Client: The target is the BON domain-containing protein from Salinibacterium hongtaonis.

Target sequence: MIDRGVERDSIVTSPLFEIVIKGTLSDPVAALLEGFRVTEVASGWTHLVGPIPDQARLQGILSVFSYLNIELVSVNPVTHP

Starting binder: PSASMAAVLYIIKKLLEIENNPRKQRKFIRIMLNVLENGDEDVDTDDPEFRRAAEILKKASPAQKRTVRRVLKKLLQ

Modelled complex:
């Protein structure tokens, strides 16, 4: 069974990104980051997935991390949910 | 931080600083929610950092206040 009729967007246009930070995601920061969920906590790192529709949203998230001294490990598009 | 984020991030930073003291954190949350509901009334605390945070929140924009209220209410769930 081939389900190709609904796959319109490539990974370049996906609204979902994975963000990896060092440490845990504190509840206040999680509440501030609307639309993100924790997908993995391992080896002192926390993986989040959520929508980043444009550069301005990304820059806003990075500014929050910088102000709160949250260390970013990586940001990558999610290629298949 | 920009003026649009300053009050929000200040409150979040204070929550993080006391996250390992649940009683103090709950008191802080209750005081900030009271500020959001009652505006310029005197803040019922002698803690100078709580009073500073209250003053910052009193002067925050409506959008900043909405964001802070949302975060604080989620933390009480």
């Amino acid at each position: 069974m081939i389900d190709r009729g609904v796959e319109r967007d490539s990974i370049v246009t996906s609204p979902l990104f994975e963000i990896v930070i060092k440490g845990t995601l504190s509840d206040p920061v999680a509440a501030l980051l609307e639309g993100f969920r924790v997908t993995e906590v391992a080896s002192g790192w926390t993986h989040l997935v959520g929508p980043i529709p444009d550069q301005a949203r990304l820059q806003g998230i990075l500014s929050v991390f910088s102000y709160l001294n949250i260390e970013l490990v990586s940001v990558n598009p999610v290629t298949h949910p | 931080p920009s003026a649009s984020m300053a009050a929000v991030l200040y409150i979040i930073k204070k929550l993080l600083e006391i996250e390992n003291n649940p009683r103090k954190q709950r008191k802080f949350i209750r005081i900030m929610l009271n500020v959001l509901e009652n505006g310029d009334e005197d803040v019922d605390t002698d803690d100078p950092e709580f009073r500073r945070a209250a003053e910052i929140l009193k002067k925050a924009s409506p959008a900043q206040k909405r964001t802070v209220r949302r975060v604080l209410k989620k933390l009480l769930q």

Consultant: Every structure and verdict here comes from prediction, not from measurement.

Client: The first design makes the binder substitutions Ile12→Val, Lys13→Arg and Gln25→Val. In helix 1, Ile12 rests on the target's Pro28 and Leu68, and Lys13 on its Tyr67 and Leu68; Gln25, in helix 2, grazes Pro28. Is the set harmful or helpful?

Consultant: Helpful, by prediction, so this becomes the working design. Val12 keeps both contacts, while Val25 has no lasting one. Arg13 leaves Leu68 but lies against Tyr67 and hydrogen-bonds to its backbone. That bond may explain the gain, though no substitution is isolated here.

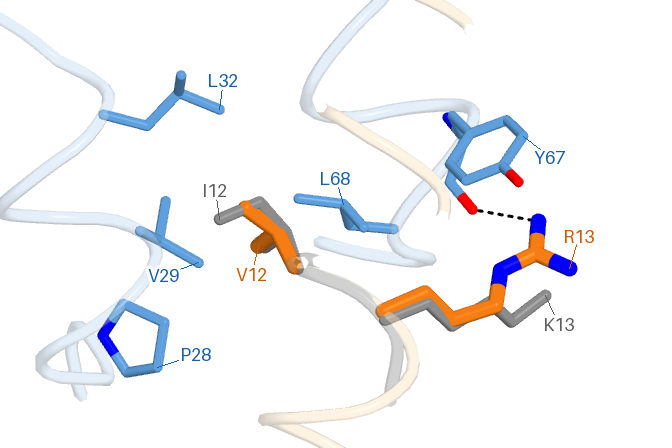
Ile12→Val and Lys13→Arg near target Pro28, Tyr67 and Leu68, with old side chains gray, new ones orange and target residues blue. In every panel, a dashed line is a polar contact in that particular model; the text goes by what most predictions agree on, which may be fewer bonds.

Client: Binder Leu9 touches target Val64 and Tyr67, loop residue Glu19 hydrogen-bonds to target Ser26, and Lys74 in helix 4 meets target Ala31. Do Leu9→Phe, Glu19→Asp and Lys74→Thr undermine the working design?

Consultant: Yes, severely, in the prediction. No reliable bound arrangement emerges, so there are no contacts to show which substitution is responsible.

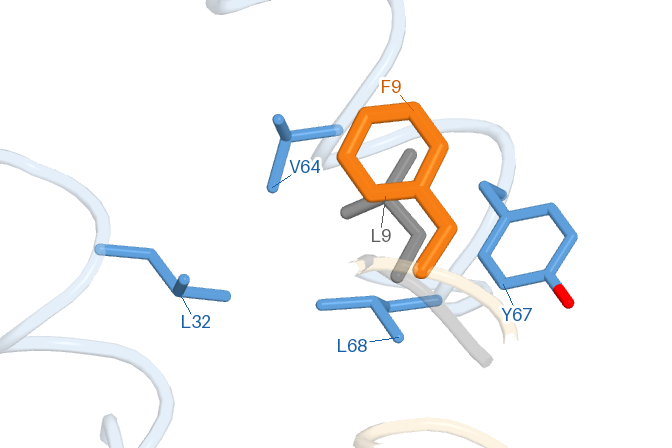
Leu9→Phe beside target Leu32, Val64, Tyr67 and Leu68.

Client: The binder's Asn21 sits in a loop with no regular target contact. Tighter or looser binding after Asn21→Glu?

Consultant: Neither, really, as modelled. Glutamate also stays clear of the target, which probably makes its charge unimportant. Asn21 stays.

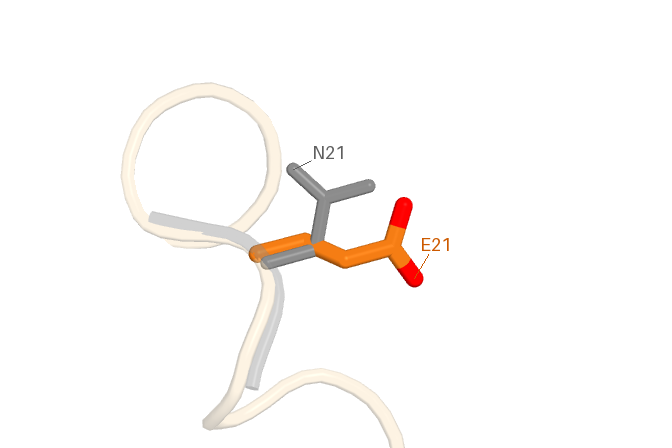
Asn21→Glu, with no target residue close enough to draw.

Client: Is Glu19→Asn, replacing the partner of target Ser26, harmful or helpful?

Consultant: Very harmful, apparently: the prediction cannot place the binder with confidence. Asparagine is shorter and uncharged, so it may be unable to sustain that hydrogen bond.

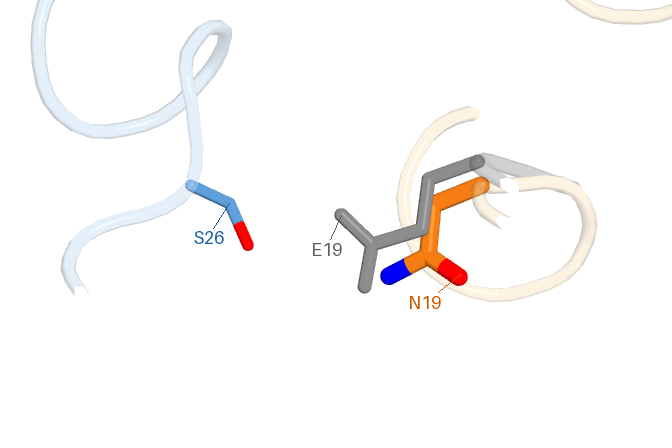
Glu19→Asn, laid onto the earlier design's pose, beside target Ser26.

Client: Met5, in the binder's helix 1, leans on target Leu32. Does Met5→Phe undercut what the working design does well?

Consultant: Yes, it is predicted to do worse. Phe5 meets target Gly60 in place of Leu32. The rigid ring presumably cannot settle where flexible methionine does.

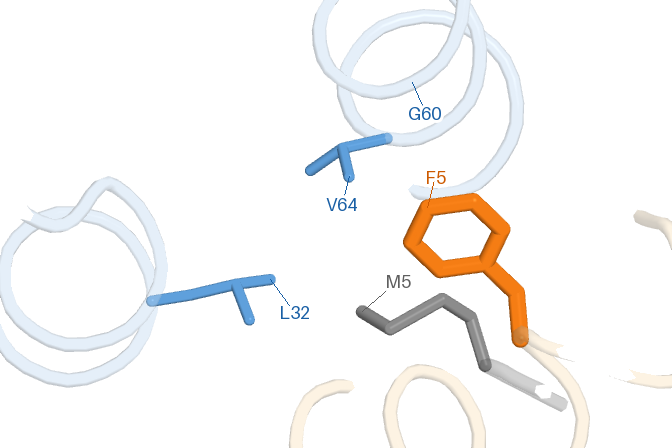
Met5→Phe with target Leu32, Gly60 and Val64.

Client: Binder Arg13 holds target Tyr67 through packing and a backbone hydrogen bond. Tighter or looser after Arg13→Tyr?

Consultant: Much looser is the expectation, and no dependable complex forms. A stiff aromatic side chain probably cannot reproduce the reach and bonding geometry of arginine.

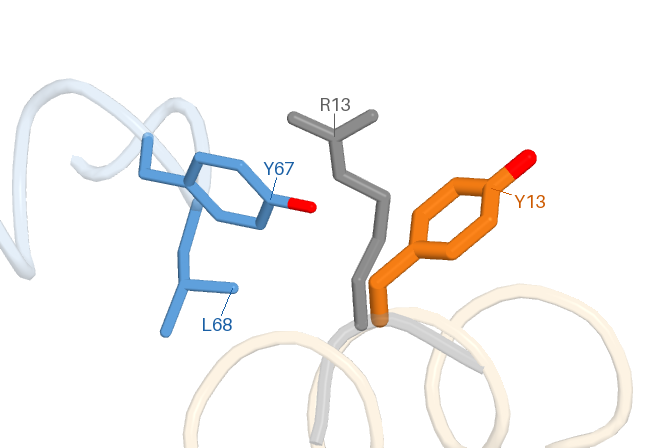
Arg13→Tyr, overlaid on the earlier design's pose, near target Tyr67 and Leu68.

Client: Binder Val25 has no consistent partner on the target. Does Val25→Tyr harm or help?

Consultant: It helps, according to the prediction, and Tyr25 joins the working design. It reaches from helix 2 to target Pro28. Aromatic rings often stack well against proline, so this added contact is the likely reason.

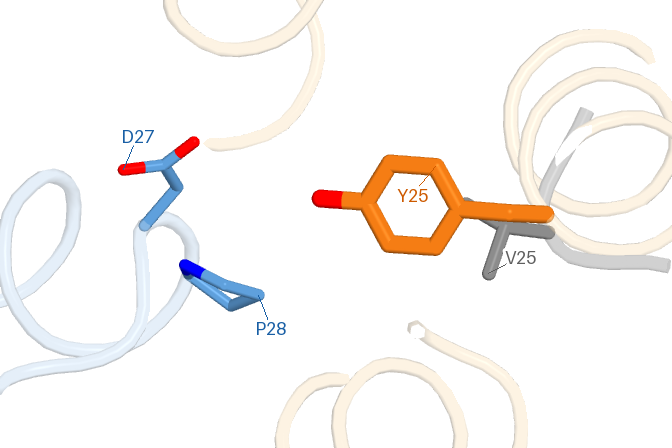
Val25→Tyr beside target Asp27 and Pro28.

Client: Do Arg13→Lys, Leu16→Val and Gln64→Ile undermine this new working design? Arg13 bonds to target Tyr67, and Leu16 in helix 1 nestles among target Pro28, Val29 and Leu68. The binder's Gln64, in helix 4, has no stable contact.

Consultant: Yes, badly, and the computed pose shifts. Lys13 keeps the backbone bond, but Val16 only brushes target Leu25, Val29 and Leu68, and Ile64 skims target Leu32. Binder Val12 and Leu15 slide off Pro28 onto nearby hydrophobic residues, and binder Pro1 loses Tyr67. Shortening residue 16 plausibly unseats the helix, although it is not tested alone.

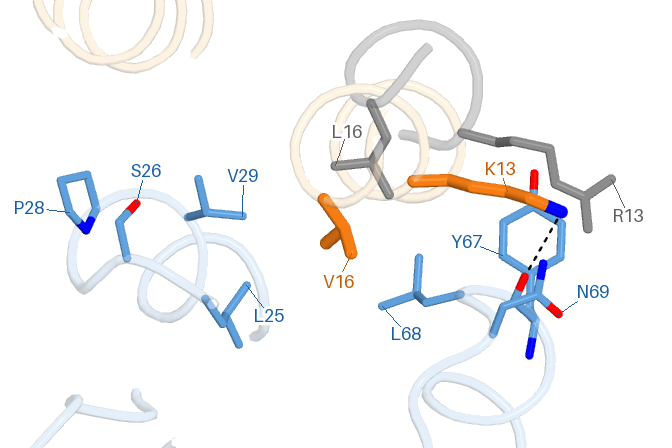
Arg13→Lys and Leu16→Val among target Pro28, Val29, Tyr67 and Leu68.

Client: Tighter or looser after Leu9→Ser, where the helix 1 leucine spans target Val64 and Tyr67?

Consultant: Looser, as predicted. Ser9 retains Tyr67 but loses Val64. A small polar side chain seems to leave that hydrophobic surface poorly covered.

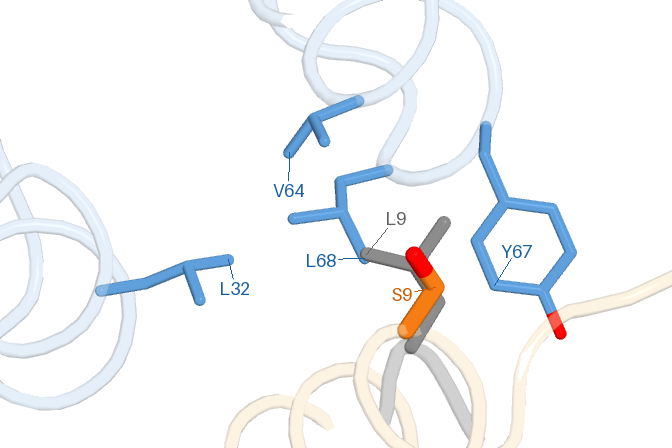
Leu9→Ser facing target Val64 and Tyr67.

Client: Back at the binder's hydrogen bond to target Ser26, is Glu19→Gln harmful or helpful?

Consultant: Harmful, the prediction suggests. Gln19 makes only glancing contact with Ser26 and Pro28, and the bond is gone. Glutamine matches glutamate in length, so the charged carboxylate, a stronger hydrogen-bond acceptor, appears to matter as well as reach.

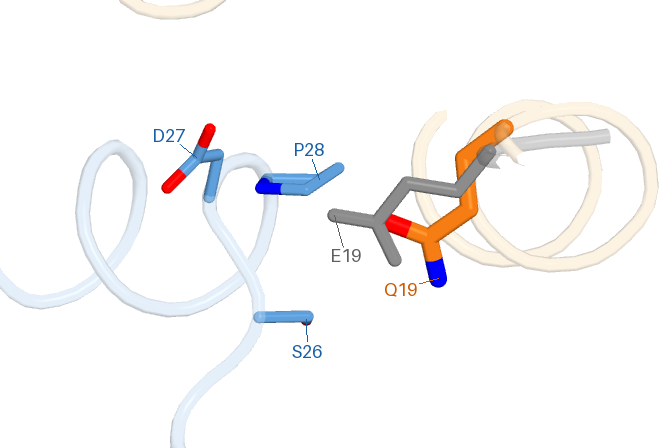
Glu19→Gln near target Ser26, Asp27 and Pro28.

Client: Does Arg13→Met, at the residue bonded to target Tyr67, weaken the working design?

Consultant: Yes, the predicted loss is large. Met13 touches target Leu68 instead, and binder Val12 loses target Pro28. Methionine is long and flexible but its side chain cannot donate a hydrogen bond, which suggests that length alone is insufficient here.

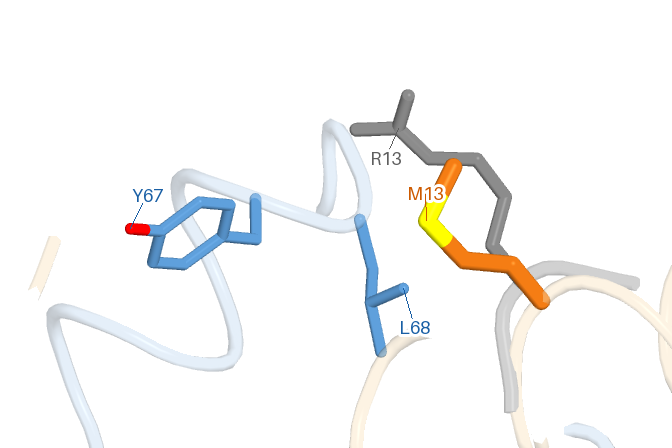
Arg13→Met beside target Tyr67 and Leu68.

Client: Binder Tyr10 grazes target Tyr67, and Leu16 covers target Pro28, Val29 and Leu68. The binder's Met32, in helix 2, has no persistent contact. Tighter or looser with Tyr10→Phe, Leu16→Glu and Met32→Phe?

Consultant: Far looser, by computation, with no trustworthy placement of the binder. Burying a charge at position 16 is the natural suspect, though the other substitutions may contribute.

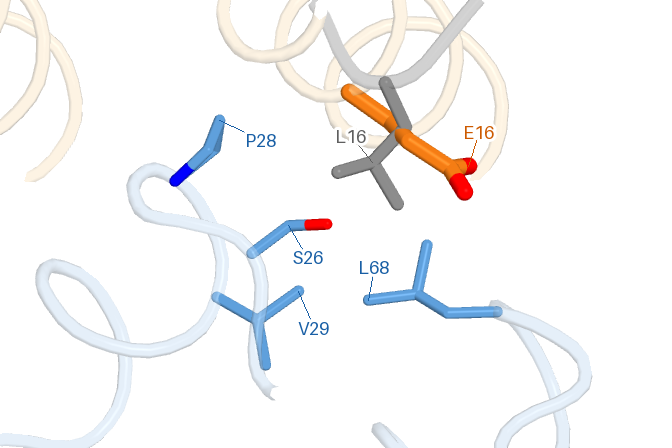
Leu16→Glu, laid onto the earlier design's pose, among target Ser26, Pro28, Val29 and Leu68.

Client: Binder Val12 sits against target Pro28 and Leu68. Is Val12→Glu a harm or a help?

Consultant: A harm, it appears from the model. Glu12 keeps both contacts and adds target Leu32, but all these partners are nonpolar. Stripping water from a carboxylate probably costs more than the extra contact returns.

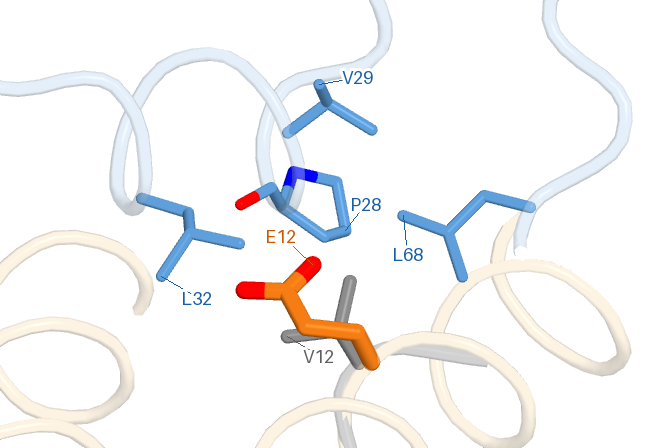
Val12→Glu among target Pro28, Leu32 and Leu68.

Client: Do Tyr10→Trp, Glu19→Tyr and Leu75→Arg undermine the working design? Tyr10 lightly touches target Tyr67, Glu19 bonds to target Ser26, and Leu75 in helix 4 lies on target Asp27 and Pro28.

Consultant: Yes, it is predicted to fare far worse. Trp10 remains peripheral, and Tyr19 rests on Ser26 and Pro28 without the hydrogen bond. Arg75 forms a salt bridge with Asp27 but leaves Pro28, as does binder Tyr25. Those losses seem to outweigh both the bridge and the new contacts made by binder Val12, Val71 and Lys74.

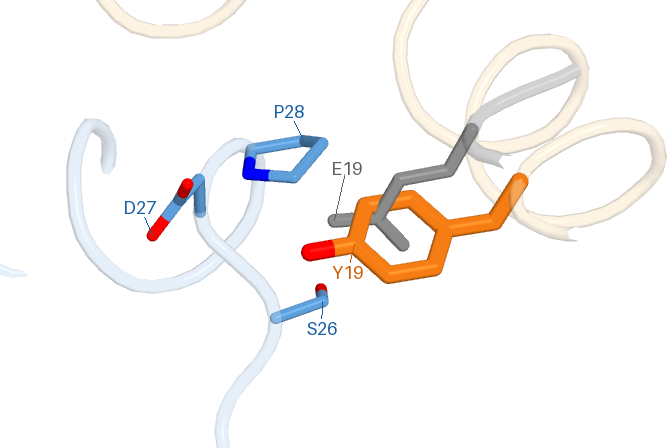
Glu19→Tyr beside target Ser26, Asp27 and Pro28.

Client: Tighter or looser after Leu9→Val, Val71→Ile and Leu75→Ala? Leu9 covers target Val64 and Tyr67, Val71 in helix 4 meets target Ala31 and Leu32, and Leu75 meets target Asp27 and Pro28.

Consultant: Much looser, as computed. Val9 touches Tyr67 and Leu68 but misses Val64, Ile71 keeps the same partners, and Ala75 loses its hold. The two shortened side chains are the likelier causes, but their effects cannot be separated.

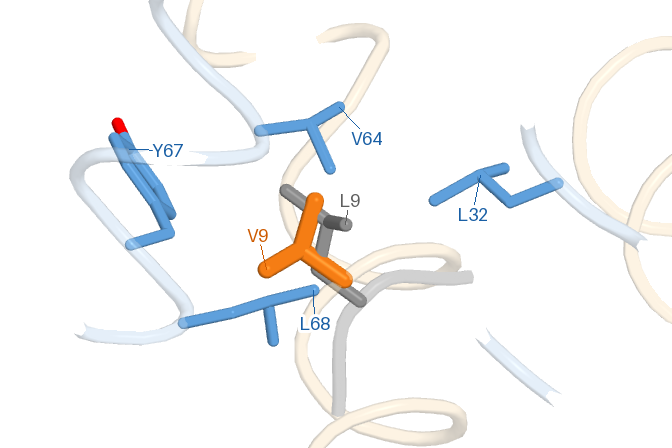
Leu9→Val near target Val64, Tyr67 and Leu68.

Client: The binder's terminal Pro1 touches target Tyr67, Leu9 touches that residue and Val64, and Arg70 in helix 4 forms a salt bridge with target Glu34. Are Pro1→Asn, Leu9→Trp and Arg70→Phe harmful or helpful?

Consultant: Very harmful, going by the prediction. Trp9 keeps leucine's partners and, like binder Val12, gains target Leu32. However, Asn1 disengages, Phe70 meets Glu34 with no charge to pair, and binder Tyr25 loses target Pro28. Added bulk apparently does not make up for these losses.

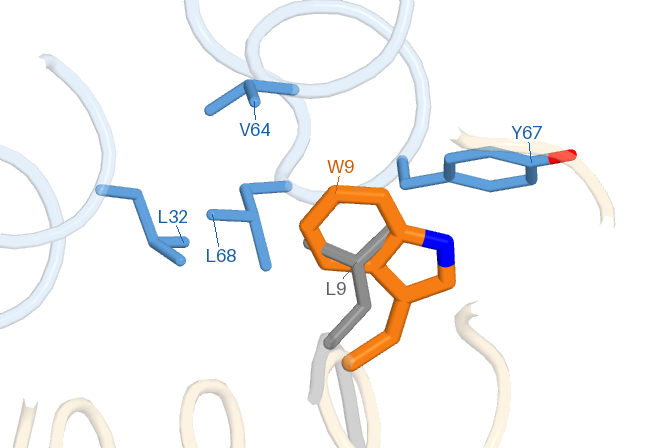
Leu9→Trp with target Leu32, Val64 and Tyr67.

Client: Do Ala3→Pro, Arg13→Ala and Lys73→Met erode the working design's strengths? Of these binder residues, only Arg13 steadily engages the target, at Tyr67.

Consultant: Yes, greatly, in the model. Ala13 still touches Tyr67 but lacks the backbone bond, and Pro3 and Met73 stay off the interface. Losing that bond would fit the methionine result at position 13, though proline might also affect helix 1.

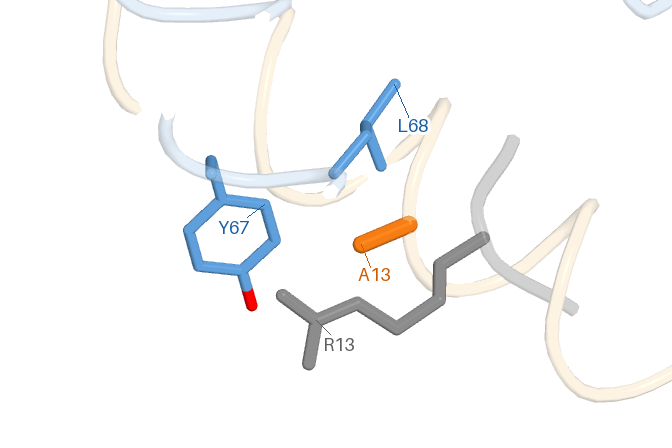
Arg13→Ala beside target Tyr67 and Leu68.

Client: Binder Leu9 lies on target Val64 and Tyr67, Leu16 on target Pro28, Val29 and Leu68, and Glu19 bonds to target Ser26. Tighter or looser after Leu9→Arg, Leu16→Asn and Glu19→Asn?

Consultant: Far looser is the prediction. Arg9 keeps both partners, while Asn16 trades its hydrophobic contacts for a hydrogen bond to Ser26, which Asn19 releases. Binder Val8 gains target Leu32, but binder Pro1 and Val12 lose Tyr67 and Leu68 respectively. A relocated hydrogen bond probably cannot replace leucine's packing.

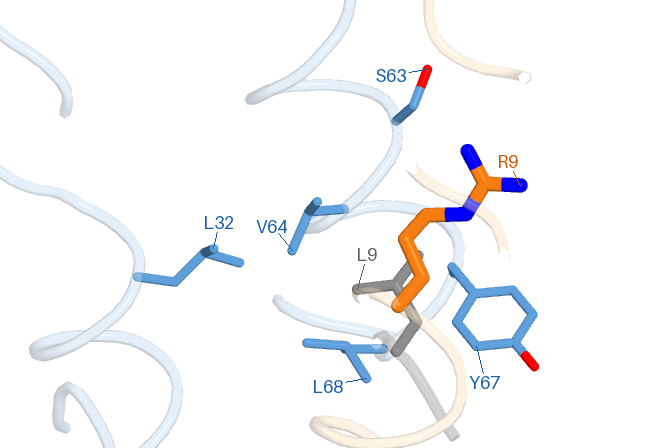
Leu9→Arg near target Ser63, Val64 and Tyr67.

Client: Which design comes out best overall?

Consultant: The one carrying Ile12→Val, Lys13→Arg and Gln25→Tyr, the last reached by way of valine. It is predicted to bind better than the starting design, and its interface is modelled with confidence.

Final binder: PSASMAAVLYIVRKLLEIENNPRKYRKFIRIMLNVLENGDEDVDTDDPEFRRAAEILKKASPAQKRTVRRVLKKLLQ

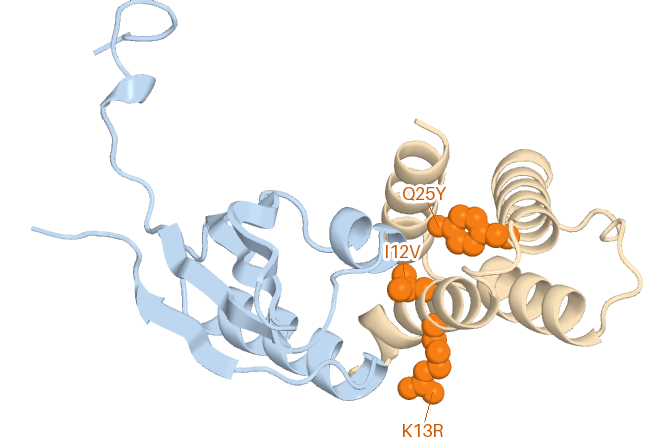
The whole final complex, with the target pale blue, the binder pale orange and side chains that differ from the start as orange spheres.

Client: What does this target want from a binder?

Consultant: The predictions favor nonpolar cover for two helical patches on the target, one comprising Pro28, Val29, Ala31 and Leu32, the other Val64, Tyr67 and Leu68. The binder's helix 1 supplies flexible Met5, compact Val12 and leucines at 9, 15 and 16. Helix 2 adds the ring of Tyr25 against Pro28, and helix 4 adds Val71 and Leu75.

Around that core, they favor long polar side chains: Arg13 donating a hydrogen bond to the backbone of target Tyr67, and Glu19 accepting one from target Ser26. Binder Arg70 also pairs with target Glu34, but positions 16, 70, 71 and 75 change only alongside others, and 15 never changes, so their preferences are less certain.

They argue against shrinking the leucines at binder positions 9, 16 and 75, putting charge at 12 or 16, placing a rigid ring at 5, or giving up the hydrogen bonds at 13 and 19. A new contact is favored when it leaves the existing ones intact.